Engineer: The target is an SRPBCC domain-containing protein from Cyanophyceae.

Target sequence: MNTSSEDPLAIAQEIDIAASCTDVWQVLSDLAAHNSWNSAFHVEAAPTPLQPGAQVRICAAPDTDQARVFTAEILDVVAPTLLSWRGGQPGVFEGIHRFELYELEPQQTRLVNRETFSGEMAAEVLQMSRAALTAEFDVFNQALKHNVESVYG

Starting minibinder: MEEELKKERKYALKLLQKLIKFMKKARKEAAESDTSFEELTDPGSNFWWIFKIILKALIEVLRRIAEMRRRQ

The two are predicted to dock like this:
Amino acid sequence: MNTSSEDPLAIAQEIDIAASCTDVWQVLSDLAAHNSWNSAFHVEAAPTPLQPGAQVRICAAPDTDQARVFTAEILDVVAPTLLSWRGGQPGVFEGIHRFELYELEPQQTRLVNRETFSGEMAAEVLQMSRAALTAEFDVFNQALKHNVESVYG
Amino acid sequence: MEEELKKERKYALKLLQKLIKFMKKARKEAAESDTSFEELTDPGSNFWWIFKIILKALIEVLRRIAEMRRRQ
Repeated sequence: MNTSSEDPLAIAQEIDIAASCTDVWQVLSDLAAHNSWNSAFHVEAAPTPLQPGAQVRICAAPDTDQARVFTAEILDVVAPTLLSWRGGQPGVFEGIHRFELYELEPQQTRLVNRETFSGEMAAEVLQMSRAALTAEFDVFNQALKHNVESVYG
Repeated sequence: MEEELKKERKYALKLLQKLIKFMKKARKEAAESDTSFEELTDPGSNFWWIFKIILKALIEVLRRIAEMRRRQ
């Protein structure tokens, strides 16, 4: 894989989905429904309404020995192109997670699933965990693609 | 070899110092909130996940140091 990053404290994985940004957004932004399709993380408590400042409780990598629970704060809700949140342990290992949707064609969307990390232990945690976290991002991307294309395809 | 051993020992000390600092911070937070220490050290929490990762890194460095010392 020849992805190049000038930021060693970031992970980004992308996937192309055969659907419109609006259709992808409908699935992505319905956090309460994630548990029916999203094997990369479970939404333990979804905010109502979904808006900046709201909190979401997430269990990443559920049902594995890497499972971990945290509360994230919603930062951006810009339909149909950007959902983002801040999660993790402030000052120690914190991430800003961004789900970015780009229209390639009317029925072709590129998702960029990106996270930037900060905190006193971010470098060490990423040095040990980059491969596993990247795999989790890919699991999410494939699950979203599959669900959207099955519903709207 | 001697330069590599010195570098690995310094890195091991750095990781140990970070683990100690991390544990001290967790104890302080548990003392300052109604949240029990068990919740902050719950195996399912993000805190424990981070702790295990840094501990694994330290163990790997110590294993390398032990191997280098046997070659002397």

Analyst: Every structure and binding outcome here is a computed prediction, not a measurement.

Engineer: What is the verdict on K18F, in the binder's first helix?

Analyst: Beneficial, as predicted, so it becomes the running best. The binder's Lys18 makes a salt bridge with target Glu124 and a hydrogen bond to the Glu120 backbone. Phe18 instead lies against target Val92, Glu120 and Met121, while binder Lys14 takes over the salt bridge. The ring probably suits this largely greasy patch better than a charge does.

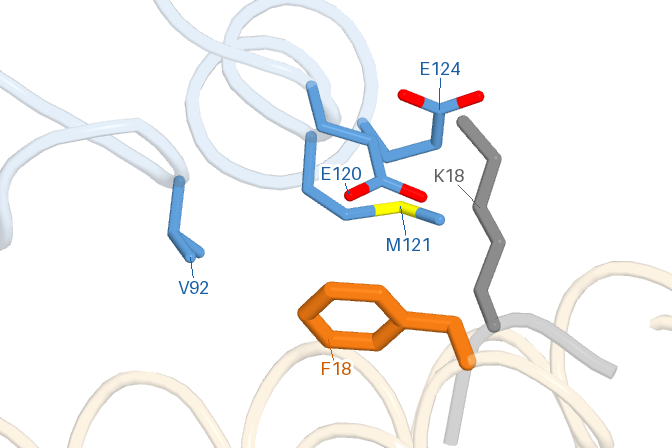
K18F beside target Val92, Glu120, Met121 and Glu124, with the old side chain gray, the new one orange and target residues blue. Dashes in these pictures mark polar contacts in a single prediction; only those that persist from model to model count as bonds in the text.

Engineer: Does binding survive F18Y intact?

Analyst: No, predicted binding weakens sharply, so phenylalanine stays. Tyr18 keeps target Met121 but trades Val92 and Glu120 for Glu124. Binder Trp49 and Ile53 also lose target Val125, suggesting that the added hydroxyl unsettles the wider fit.

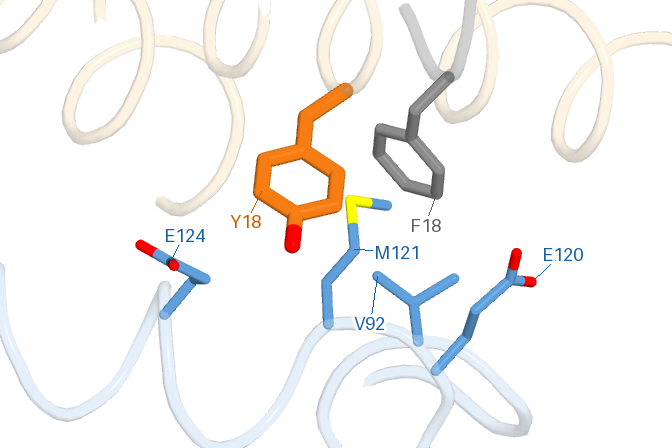
F18Y with target Val92, Glu120, Met121 and Glu124.

Engineer: Is Y11E, earlier in that helix, an upgrade over the running best?

Analyst: No, it's a large predicted downgrade and is dropped. Binder Tyr11 rests against target Glu124, whereas Glu11 finds no steady partner, and the binder's third helix loses some hydrophobic contacts. Losing the ring and placing an acid near another acid may both hurt.

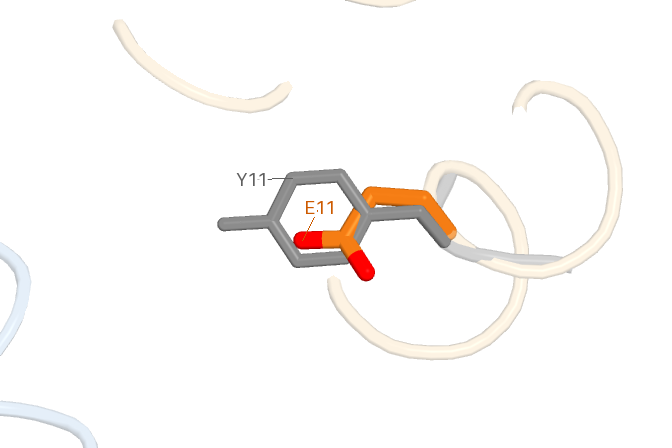
Y11E, with the old binder laid onto the new pose and no target residue near enough to draw.

Engineer: What's the verdict on L15I?

Analyst: Neutral in the predictions, so leucine remains. Either side chain reaches from the first helix to target Met121, which apparently accepts both hydrophobic shapes. Binder Lys14 loses its salt bridge and binder Glu39 gains a hydrogen bond to target Gln89, with no clear net effect.

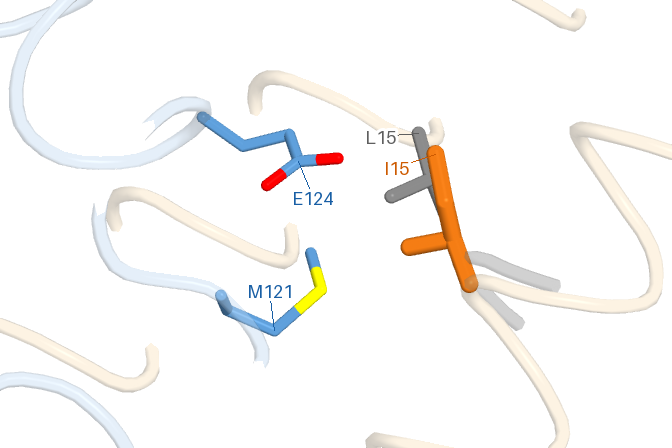
L15I near target Met121 and Glu124.

Engineer: Does binding come through F18L intact?

Analyst: No, it is predicted to weaken, and Phe18 is kept. Leu18 touches target Met121 and Glu124 but lets go of Val92 and Glu120. Being hydrophobic seems insufficient here, perhaps because leucine cannot span the patch as a flat ring does.

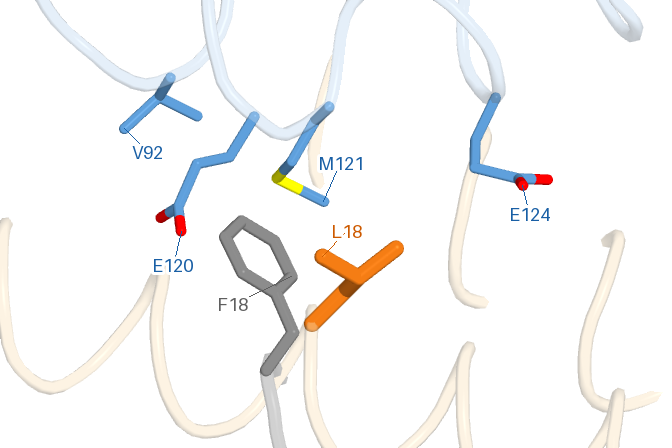
F18L among target Val92, Glu120, Met121 and Glu124.

Engineer: Does K25I improve on the running best?

Analyst: No, it's a computed downgrade, so lysine stays. Binder Lys25, farther along the first helix, only grazes target Pro90, and Ile25 only grazes Gln89 and Val92. These faint contacts don't explain the loss, though such a peripheral spot may prefer a polar residue.

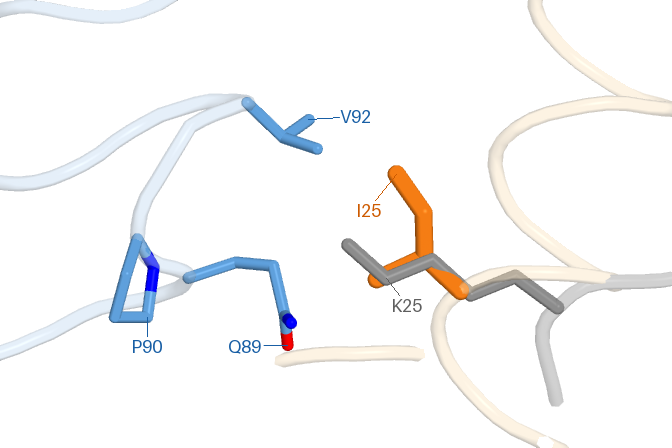
K25I near target Gln89, Pro90 and Val92.

Engineer: And the verdict on I53V, in the binder's third helix?

Analyst: Beneficial by prediction, and it joins the running best. Val53 touches the same target helix residues as Ile53, Val125 and Met128. Binder Ile50 gains target Phe93, while binder Trp49 loses Leu133. The smaller side chain may let the helices settle together, but the contacts don't establish that.

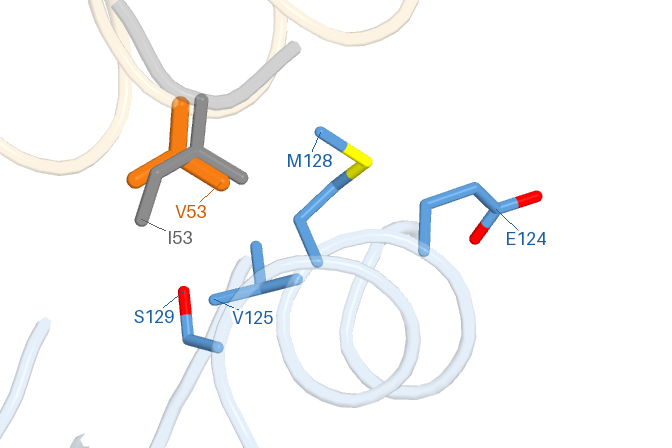
I53V facing target Glu124, Val125, Met128 and Ser129.

Engineer: Does binding survive K21L?

Analyst: No, modelled binding falls steeply, and the mutation is discarded. From the first helix, binder Lys21 forms a salt bridge with Glu120 in a target loop. Leu21 has no lasting contact, and binder Phe18 loses Glu120 too. The charge pair likely holds this part of the interface in place.

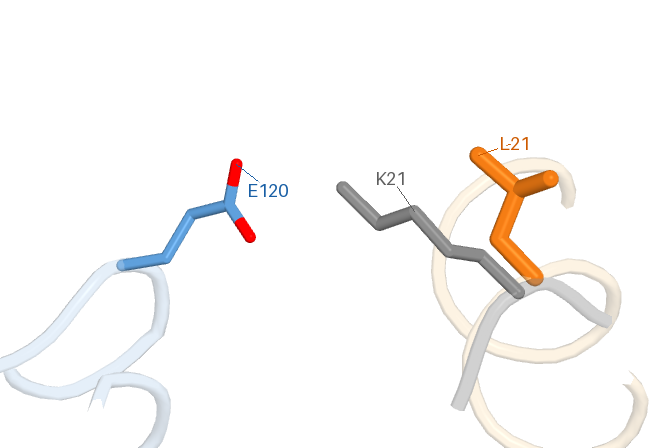
K21L opposite target Glu120.

Engineer: Is N46Q, in the third helix, an upgrade?

Analyst: No, it's a sideways move in the predictions, so asparagine remains. Both residues touch target Phe70 and form a backbone-to-backbone hydrogen bond with Val69, on a target strand. That bond needs no particular side chain, which may explain the tolerance.

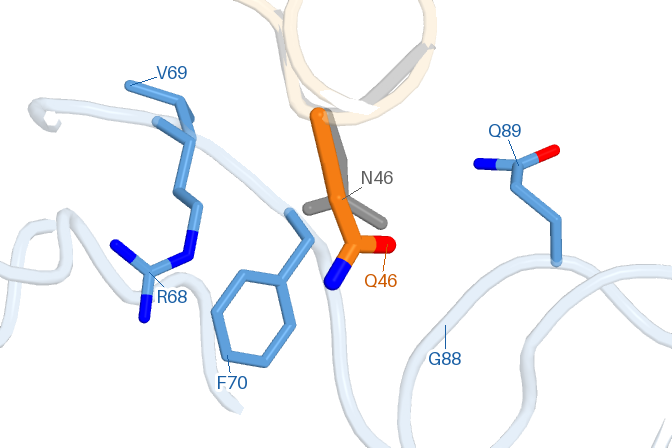
N46Q beside target Arg68, Val69, Phe70, Gly88 and Gln89.

Engineer: What's the verdict on Y11L?

Analyst: Detrimental to predicted binding, so tyrosine stays. Leu11 loses the tyrosine's contact with target Glu124 and gains nothing steady. Since glutamate also fell short here, the reach of the ring probably matters, beyond any charge effect.

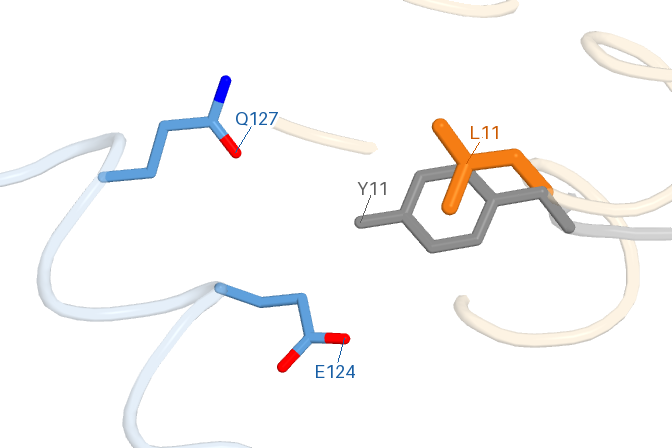
Y11L near target Glu124 and Gln127.

Engineer: Does binding hold up under A57L?

Analyst: Yes, and it is predicted to improve, so the running best takes it on. In the third helix, binder Ala57 touches only target Met128, while Leu57 also reaches Glu124. Binder Tyr11 gives up its own contact with Glu124, but the larger side chain plausibly fills spare room along the target helix.

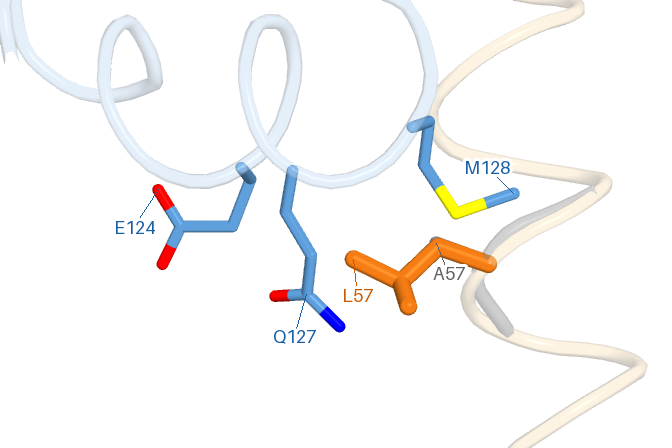
A57L alongside target Glu124, Gln127 and Met128.

Engineer: Is F22I an upgrade over that design?

Analyst: No, it's a predicted downgrade and is set aside. Binder Phe22, in the first helix, lies against Gln89 and Val92 in a target loop. Ile22 keeps only Val92, and its smaller, branched shape may cover the loop less well.

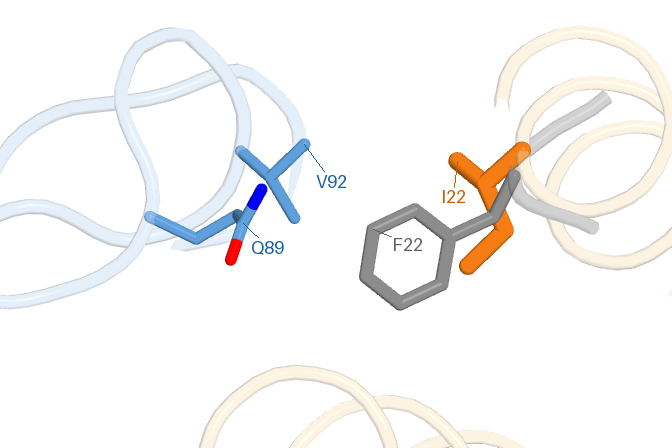
F22I beside target Gln89 and Val92.

Engineer: What is the verdict on F18Y in the current running best?

Analyst: Detrimental again in the predictions, though less severely, and Phe18 stays. This time Tyr18 keeps target Val92, Glu120 and Met121 and adds a hydrogen bond to Glu120, while binder Ile54 loses target Glu124. The new bond may not repay the cost of pulling a hydroxyl away from water.

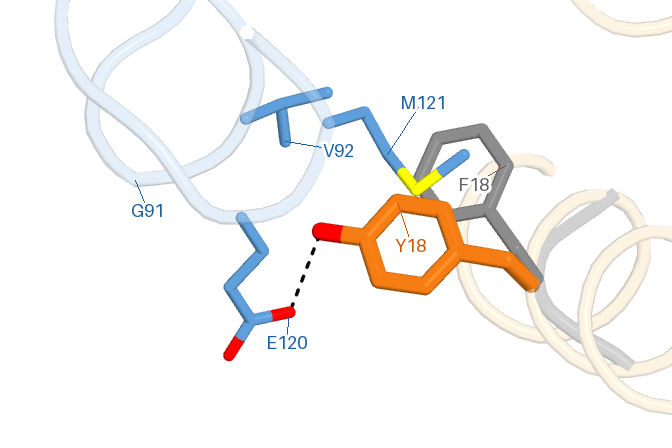
F18Y with target Gly91, Val92, Glu120 and Met121.

Engineer: Does binding survive F22Y intact?

Analyst: Yes, predicted binding is about the same, so the running best is unchanged. Like isoleucine, Tyr22 keeps target Val92 and loses Gln89. That lost contact therefore can't by itself explain isoleucine's result, and the aromatic ring is the likelier requirement.

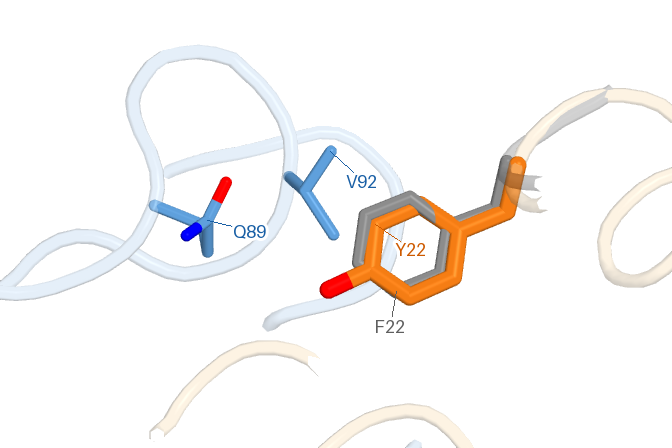
F22Y next to target Gln89 and Val92.

Engineer: Would F18Q be an upgrade?

Analyst: No, it's a modelled downgrade, and phenylalanine is retained. Gln18 holds on to target Met121 but loses Val92 and Glu120. A flexible polar side chain seems a poor substitute for a nonpolar ring on this patch.

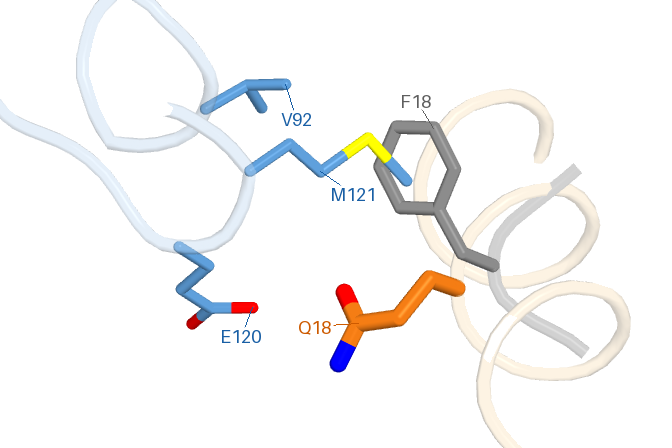
F18Q near target Val92, Glu120 and Met121.

Engineer: What's the verdict on G44R, in the loop before the binder's third helix?

Analyst: Predicted to be beneficial, and it is carried forward. Binder Gly44 offers only a backbone hydrogen bond to target Val69. Arg44 preserves it, rests against Val69 and forms a salt bridge with the target's Glu44, on a strand. These additions probably outweigh binder Trp49's reduced contact with target Gln66.

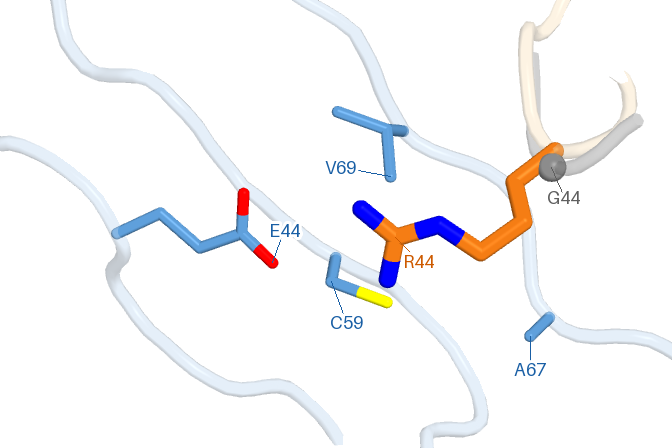
G44R with target Glu44, Cys59, Ala67 and Val69.

Engineer: Does binding stay intact with E60M?

Analyst: Yes, intact but no better by prediction, so glutamate remains. Both side chains reach from the third helix to target Met128, and binder Trp49 regains its fuller contact with target Gln66. Extra hydrophobicity seems to add little at this position.

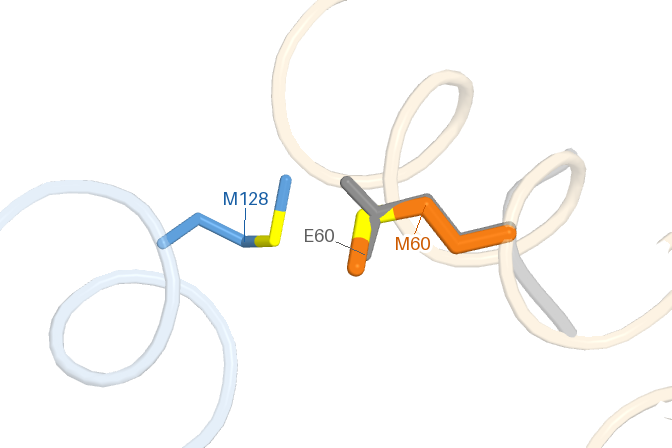
E60M beside target Met128.

Engineer: Which design comes out best overall?

Analyst: The one carrying K18F/G44R/I53V/A57L. Its predicted binding is far better than the starting design's, and its interface is modelled with confidence.

Final sequence: MEEELKKERKYALKLLQFLIKFMKKARKEAAESDTSFEELTDPRSNFWWIFKVILKLLIEVLRRIAEMRRRQ

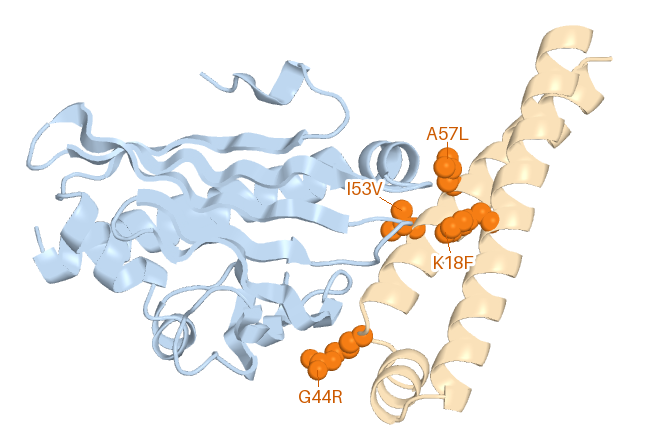
The whole final complex, with the target pale blue, the binder pale orange and the side chains that differ from the start as orange spheres.

Engineer: What does this target want from a binder?

Analyst: The predictions favor a closely fitted hydrophobic center with charge pairs around it. On the binder's first helix, that means phenylalanine at 18 against target Val92 and Met121, phenylalanine or tyrosine at 22, and leucine or isoleucine at 15. On the third helix, they favor a compact valine at 53 and a larger leucine at 57, along the target helix bearing Glu124, Val125 and Met128. Binder Trp49, Ile50 and Ile54 also carry this surface, though no round varies them.

Binder Lys21 and Arg44 supply positive charges for target Glu120 and Glu44, and binder Lys14, also never varied, pairs with target Glu124. The backbone at binder positions 44 and 46 hydrogen-bonds to target Val69.

The predictions argue against lysine, tyrosine, leucine or glutamine at 18, against glutamate or leucine in place of Tyr11, and against isoleucine at 22. They also disfavor hydrophobic replacements for Lys21 and Lys25, with the greater cost at 21, where a salt bridge is lost.